# Residue replacements in a minibinder against a transposase

Transposase target sequence: MRQNQAETRRQQNVAKRSMTKEAKQLAGLIAGLRESLEEIHKERAGTKLSGAEMGLLDERRNNLLLTIAALNDRLSAVQGLINLGRPHIIRVH

Starting minibinder sequence: MEEELEDIDLEDLDDVEFVKKLYKRAPKKAKKLKKKGDGKGTFKAIVEVLFEIRDEIKKRIPSLDPEQKPIFRRIIVDIAMALYKILAG

Folding the sequences together gives this model.
């Protein structure tokens, strides 16, 4: 009657370690992209740029912001699944 | 590659092939940029490749349909994570 308990716990521990690794990777990527975003903010604020150059920086800033927002959403989902022990939703998208 | 793209609702086979090329080229571009840089280049390389990919998407599909926007957003995020795993792992 108890033969599956140890295997179930082993599978839950494997899934938890995998999701914890993904959460750390997401956090590291987000932090790095925020540093790049800050570099763009400094370049935009601190120099004399043409209208085309400012437009390019604004586009790049917006692209980074969208990417960071999507990564934060994924990180939040992964962290929620760590409490449940199942990372199935993360693989779909 | 087809297994990863089967969940992507792209009806045009040329668009599927375009995305396959993005997945194959992005890691190579990022590795080249990182080696060319000064050793702090992981995130500079990732960001530069992501900007190039967004530019390529705009040239290929100048006006994404509302149904396509979330698909390409997911592709960008997937590529960013794949690049990070390769370059920072």
């Amino acid at each position: 009657m108890r033969q599956n308990q140890a295997e179930t716990r082993r599978q839950q521990n494997v899934a938890k370690r995998s999701m914890t690794k993904e959460a750390k990777q997401l956090a590291g990527l987000i932090a790095g992209l925020r540093e790049s975003l800050e570099e763009i903010h400094k370049e935009r604020a601190g120099t004399k740029l043409s209208g085309a150059e400012m437009g390019l920086l604004d586009e790049r800033r917006n692209n980074l912001l969208l990417t960071i927002a999507a990564l934060n959403d994924r990180l939040s989902a992964v962290q929620g699944l760590i409490n449940l022990g199942r990372p199935h939703i993360i693989r779909v998208h | 590659m087809e297994e990863e793209l089967e969940d992507i609702d792209l009806e045009d086979l040329d668009d599927v092939e375009f995305v396959k090329k993005l997945y194959k080229r992005a890691p190579k571009k990022a590795k080249k940029l990182k080696k060319k840089g000064d050793g702090k280049g992981t995130f500079k390389a990732i960001v530069e490749v992501l900007f190039e990919i967004r530019d390529e998407i705009k040239k290929r599909i100048p006006s994404l349909d509302p149904e396509q926007k979330p698909i390409f957003r997911r592709i960008i995020v997937d590529i960013a994570m794949a690049l990070y795993k390769i370059l920072a792992g």

All structures and binding changes described here were predicted by computation, and none was measured.

## Step 1: aspartate 7 to serine, isoleucine 46 to valine

In the binder, Asp7 lay in a loop without lasting target contact, and Ile46, in helix 2, grazed target Leu29. Under these replacements, predicted affinity fell sharply, and the starting sequence remained the working design. The variant could not be placed reliably on the target, a result that so slight a contact did not explain.

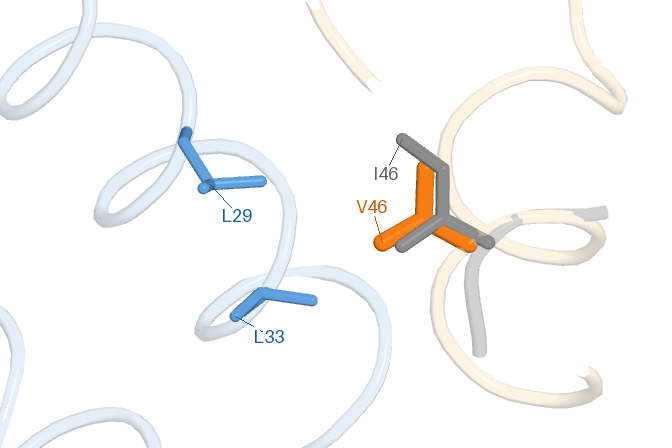
Isoleucine 46 to valine beside target Leu29 and Leu33, with the old side chain gray, the new one orange and target residues blue. Only one of the repeated predictions is pictured each time, with dashes for its possible hydrogen bonds; the discussion ignores those that don't recur across predictions.

## Step 2: aspartate 7 to leucine, tyrosine 84 to serine

Asp7 was replaced along with Tyr84, which lay in helix 3 against target Gln25, Gly28 and Leu29. Modelled binding became much worse, and the pair was discarded. No dependable binding arrangement emerged. Serine probably could not cover the surface that a glycine leaves open to an aromatic ring, although the loop replacement may also have mattered.

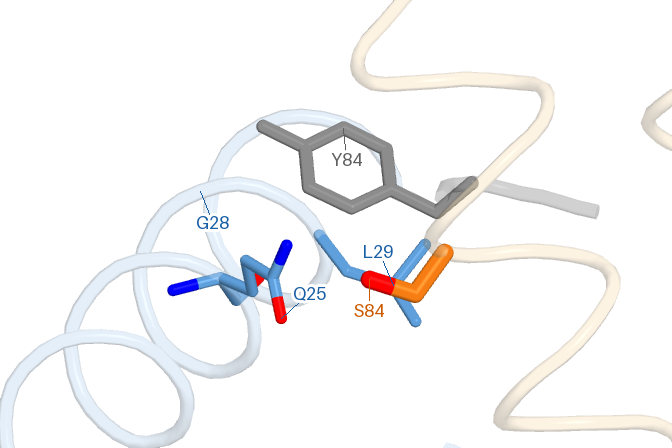
Tyrosine 84 to serine, overlaid on the earlier pose, with target Gln25, Gly28 and Leu29.

## Step 3: glutamate 48 to lysine, arginine 54 to leucine

In helix 2, Glu48 brushed target Arg60, while Arg54 rested on target Asn63 and hydrogen-bonded to target Thr67. With both replacements in place, the binder was predicted to bind far more weakly, so neither was kept. Its position became uncertain. Leucine's side chain cannot hydrogen-bond, and lysine may have repelled target Arg60.

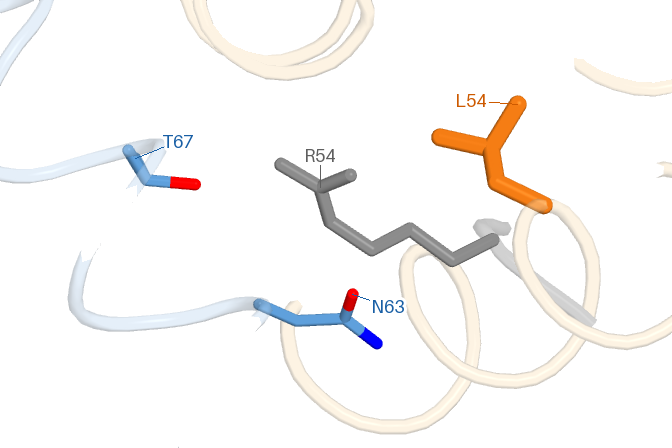
Arginine 54 to leucine, overlaid on the earlier pose, with target Asn63 and Thr67.

## Step 4: lysine 58 to arginine, lysine 85 to arginine

Lys58, in helix 2, formed a salt bridge with target Glu59, and Lys85, in helix 3, leaned on target Gln25. Under these replacements, computed affinity rose sharply, and the variant became the working design.

Arg58 preserved the salt bridge, and Arg85 added a hydrogen bond to its packing against target Gln25. A like-charge approach between binder Asp55 and target Glu59 also disappeared. Arginine retains lysine's charge while offering more hydrogen-bond donors, which probably suited these polar partners, but neither replacement could be credited alone.

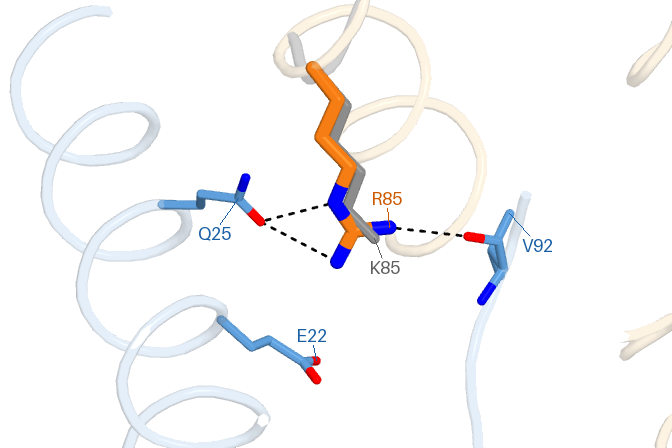
Lysine 85 to arginine, with target Glu22, Gln25 and Val92.

## Step 5: methionine 1 to proline, phenylalanine 51 to aspartate

Met1, at the binder's amino terminus, had no regular target partner, whereas Phe51, in helix 2, lay against target Glu59 and Arg60. Predicted binding became much worse, and the working design stood. No reliable complex was obtained, leaving it unclear whether the lost ring, the proline or their combination was responsible.

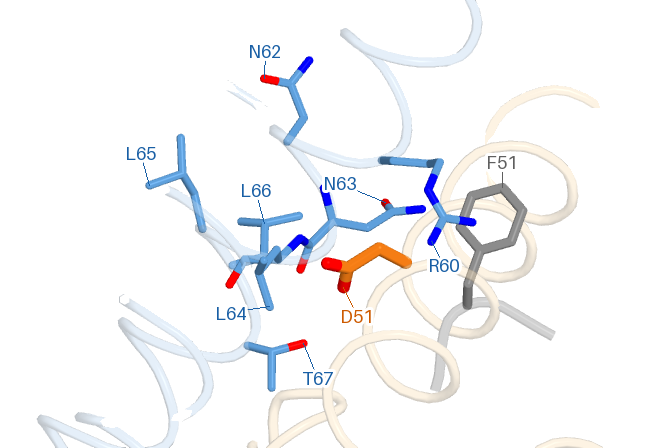
Phenylalanine 51 to aspartate, overlaid on the earlier pose, with target residues including Arg60, Asn63 and Leu64.

## Step 6: arginine 54 to phenylalanine, proline 70 to methionine

Arg54 engaged target Asn63 and Thr67, while Pro70, in helix 3, made no persistent target contact. With this pair in place, the binder was expected to bind far less well, and the variant was dropped. It had no trustworthy placement. Losing the arginine's hydrogen bond was a plausible cause, as in step 3.

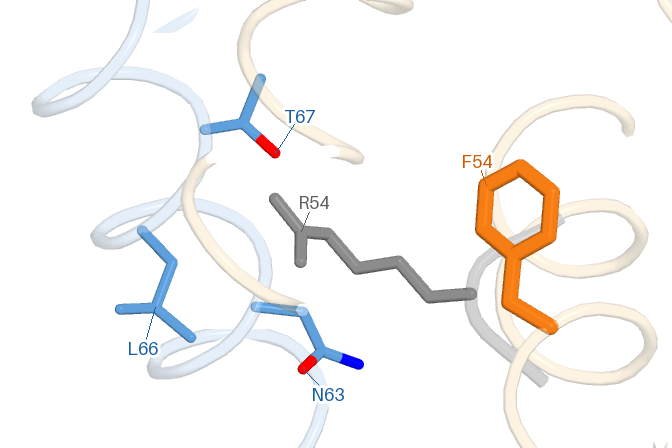
Arginine 54 to phenylalanine, overlaid on the earlier pose, with target Asn63, Leu66 and Thr67.

## Step 7: phenylalanine 51 to aspartate, proline 70 to methionine

This step combined replacements at Phe51, which touched target Glu59 and Arg60, and Pro70, which lacked a target partner. Under the combination, predicted affinity went up, and both entered the working design.

Asp51 only grazed target Arg60 and Asn63, and Met70 made no lasting contact. Binder Glu48 lost a salt bridge to target Arg60, and binder Asp55 again approached target Glu59. These contacts did not explain the gain. Each replacement had previously appeared in a much poorer variant, showing why a pair's result cannot be assigned to both members.

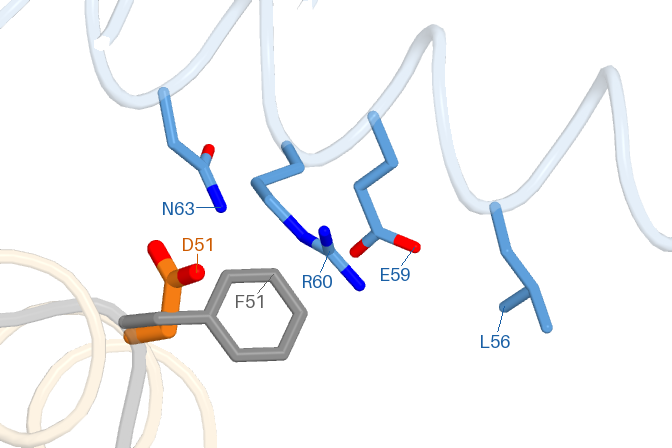
Phenylalanine 51 to aspartate, with target Leu56, Glu59, Arg60 and Asn63.

## Step 8: arginine 58 to lysine, leucine 87 to alanine

By now Arg58 had no consistent target contact, nor did Leu87 in helix 3. Modelled binding got worse, and the replacements were rejected. Lys58 regained the salt bridge to target Glu59, and Ala87 stayed out of contact. The cost may therefore have arisen within the binder, perhaps from lost leucine packing.

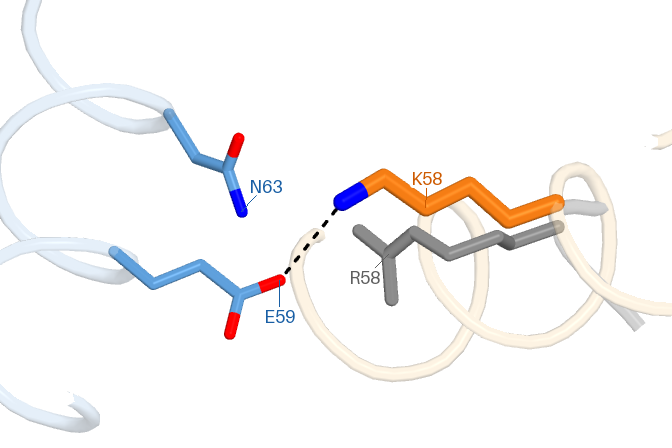
Arginine 58 to lysine, with target Glu59 and Asn63.

## Step 9: tyrosine 23 to alanine, lysine 28 to alanine

Both residues sat in the binder's helix 1 without engaging the target. With the alanines in place, the binder was predicted to bind about equally well, and the working design was unchanged. Neither alanine engaged the target, suggesting that these positions contributed little to recognition.

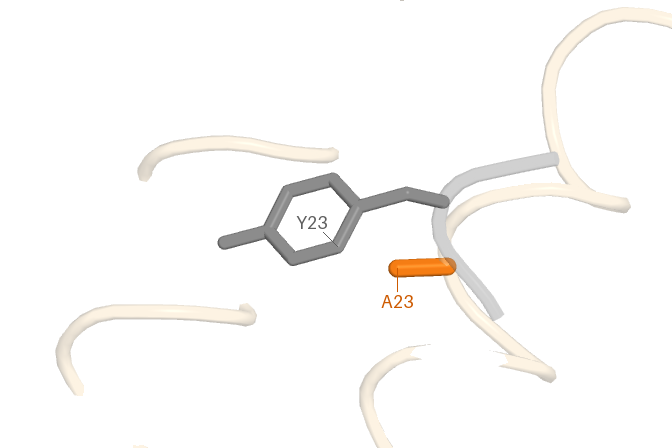
Tyrosine 23 to alanine, with no target residue near enough to draw.

## Step 10: aspartate 51 to tyrosine, arginine 73 to valine

Asp51 lightly touched target Arg60 and Asn63. Arg73, in helix 3, lay over target Ala70 and formed a salt bridge with target Asp73. Under these replacements, computed affinity went down, and neither was retained.

Tyr51 settled against target Glu59 and Arg60, and binder Glu48 recovered its bridge to the latter, but Val73 scarcely reached target Ala70. Losing the arginine's reach and charge may have outweighed those additions.

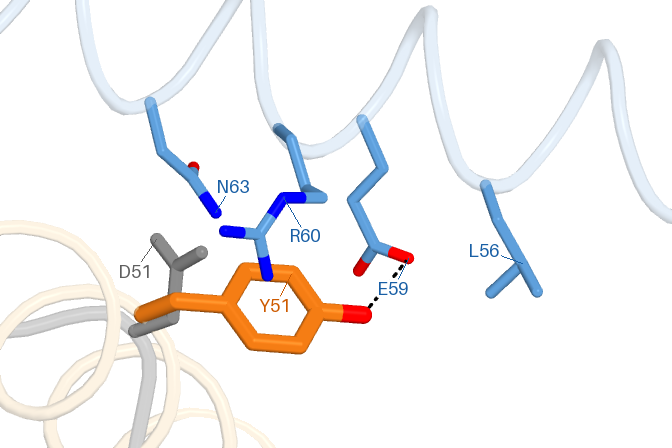
Aspartate 51 to tyrosine, with target Leu56, Glu59, Arg60 and Asn63.

## Step 11: leucine 10 to threonine, arginine 74 to aspartate

Neither binder Leu10, in a loop, nor binder Arg74, in helix 3, held a stable target contact. Predicted binding stayed roughly where it was, and the pair was not adopted. Thr10 remained unengaged, while Asp74 formed a salt bridge with the target's own Arg74. Such a bridge may barely repay the cost of removing water from its charges.

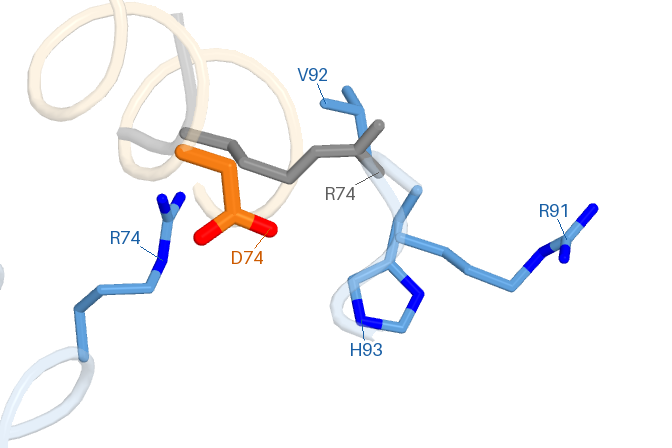
Binder arginine 74 to aspartate, with target Arg74, Arg91, Val92 and His93.

## Step 12: arginine 54 to methionine, arginine 73 to asparagine

Arg54 supplied the hydrogen bond to target Thr67, and Arg73 the salt bridge to target Asp73. With both replaced, the binder was expected to bind more weakly, and the variant was set aside.

Met54 lay against target Asn63 and Leu66, while Asn73 just brushed target Ala70. Binder Asp55 and Arg58 gained hydrogen bonds to target Asn63, and binder Asp51 packed against target Arg60. These apparently could not compensate for the arginines' polar interactions.

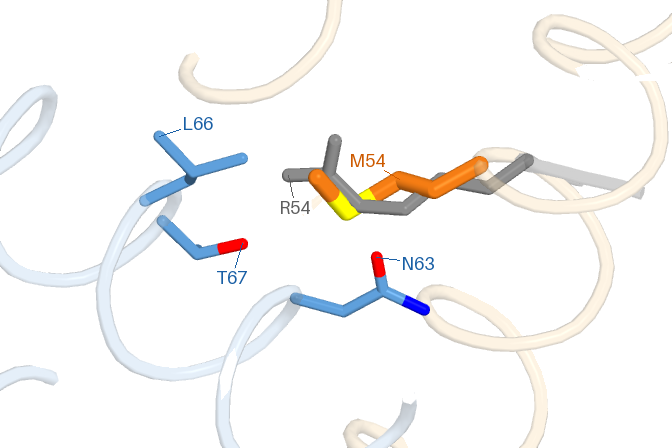
Arginine 54 to methionine, with target Asn63, Leu66 and Thr67.

## Step 13: phenylalanine 43 to tyrosine, arginine 54 to tryptophan

Phe43, in helix 2, covered target Leu29 and Gly32, and Arg54 met target Asn63 and Thr67. Under these replacements, modelled affinity fell, so the working design stood.

Tyr43 kept the same partners. Trp54 touched target Asn63 and Leu66 and still hydrogen-bonded to target Thr67, and further contacts appeared elsewhere. The contacts thus left the decline unexplained, though burial of the tyrosine hydroxyl or loss of the positive charge might have contributed.

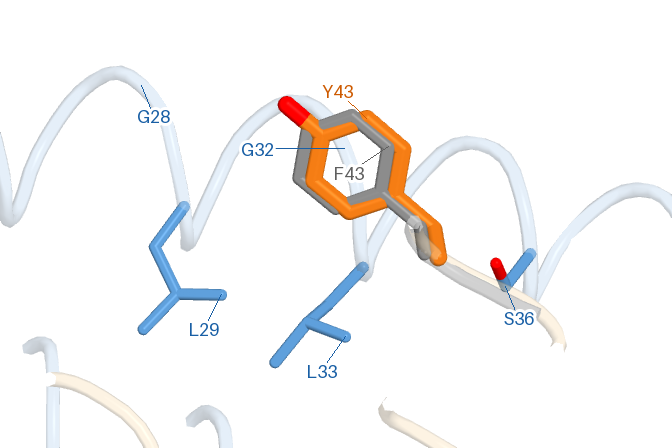
Phenylalanine 43 to tyrosine, with target Gly28, Leu29, Gly32, Leu33 and Ser36.

## Step 14: arginine 73 to methionine, arginine 85 to proline

Arg73 contacted target Ala70 and Asp73, and Arg85 hydrogen-bonded to target Gln25. Predicted binding got worse, and the pair was discarded. Met73 rested on target Leu66 and Ala70 without a salt bridge, and Pro85 lost touch with the target. Packing around binder Val77 and Met81 also changed. The missing polar interactions probably mattered, and proline may have distorted helix 3.

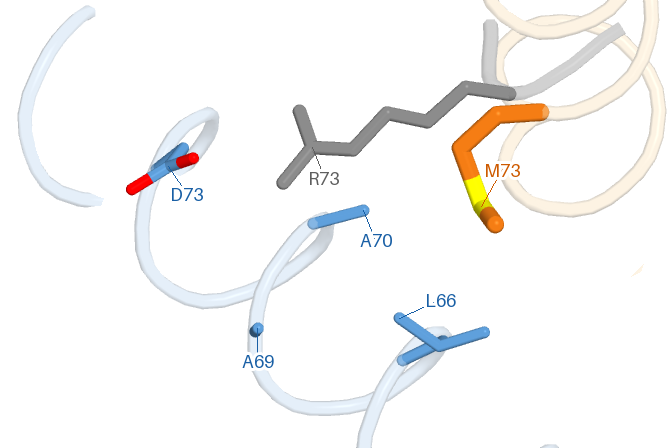
Arginine 73 to methionine, with target Leu66, Ala69, Ala70 and Asp73.

## Step 15: arginine 73 to asparagine, arginine 85 to methionine

The same arginines, partners of target Asp73 and Gln25, received different replacements. With these in place, the binder was predicted to bind less well, and neither was kept. Asn73 made no sustained contact, and Met85 touched target Gln25 without a hydrogen bond. A decline even without proline suggested that the polar interactions themselves were valuable.

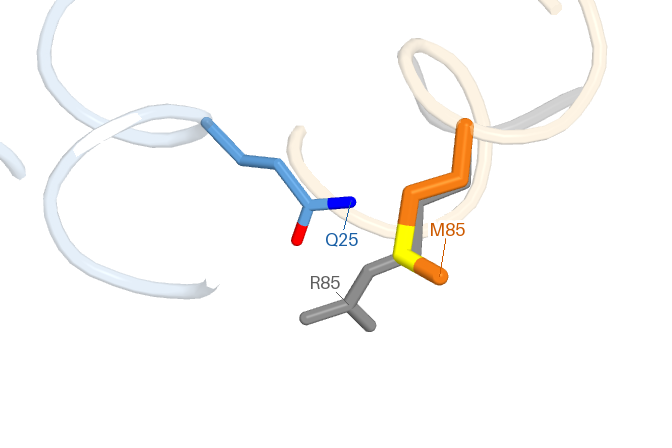
Arginine 85 to methionine, with target Gln25.

## Step 16: aspartate 51 to asparagine, arginine 58 to glutamine

Asp51 skimmed target Arg60 and Asn63, and Arg58 had no steady target partner. Under these replacements, computed affinity dropped steeply, and the variant was rejected.

Neither amide held a target contact. The binder shifted, breaking the links from its Arg54 to target Thr67 and from its Arg73 to target Asp73. The removed charges may have helped to orient the binder from a distance.

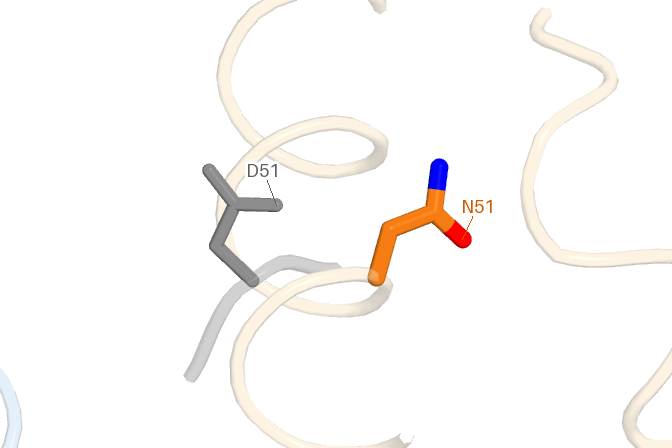
Aspartate 51 to asparagine, with the earlier binder overlaid on the new pose and no target residue near enough to draw.

## What this target wants from a binder

The best design came from step 7 and was predicted to bind far better than the start. It carried phenylalanine 51 to aspartate, lysine 58 to arginine, proline 70 to methionine and lysine 85 to arginine.

Final sequence: MEEELEDIDLEDLDDVEFVKKLYKRAPKKAKKLKKKGDGKGTFKAIVEVLDEIRDEIRKRIPSLDPEQKMIFRRIIVDIAMALYRILAG

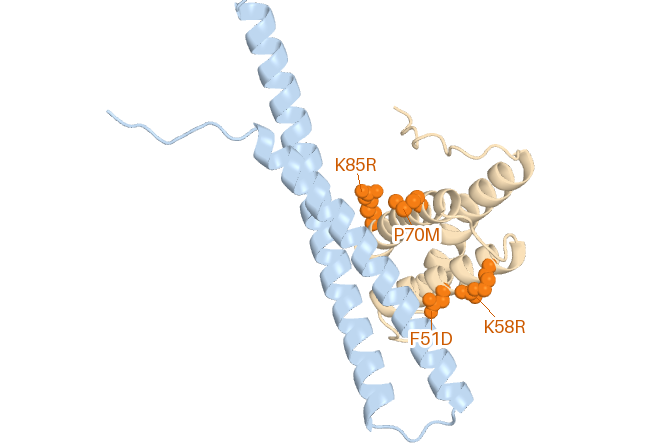
The final complex, with the target pale blue, the binder pale orange and side chains differing from the start as orange spheres.

The predictions favored a nonpolar center on binder helices 2 and 3. Aromatic Phe43 and Tyr84 covered the target around Gly28, Leu29 and Gly32. Binder Met81 met target Gln25, Leu26 and Leu29, and binder Val77 met target Ala70, Leu71 and Arg74, although neither position was varied.

Around this center, they favored long, positively charged hydrogen-bond donors: Arg54 for target Asn63 and Thr67, Arg73 for target Asp73, and Arg85 for target Gln25. Binder Asp78, also unvaried, complemented target Arg74. Keeping binder Asp51 and Arg58 was favored despite their sparse contacts.

The predictions disfavored variants that shrank Tyr84 or exchanged the interface arginines for uncharged residues, even when extra contacts appeared. Because every replacement came with a second one, these preferences for individual positions remained inferences.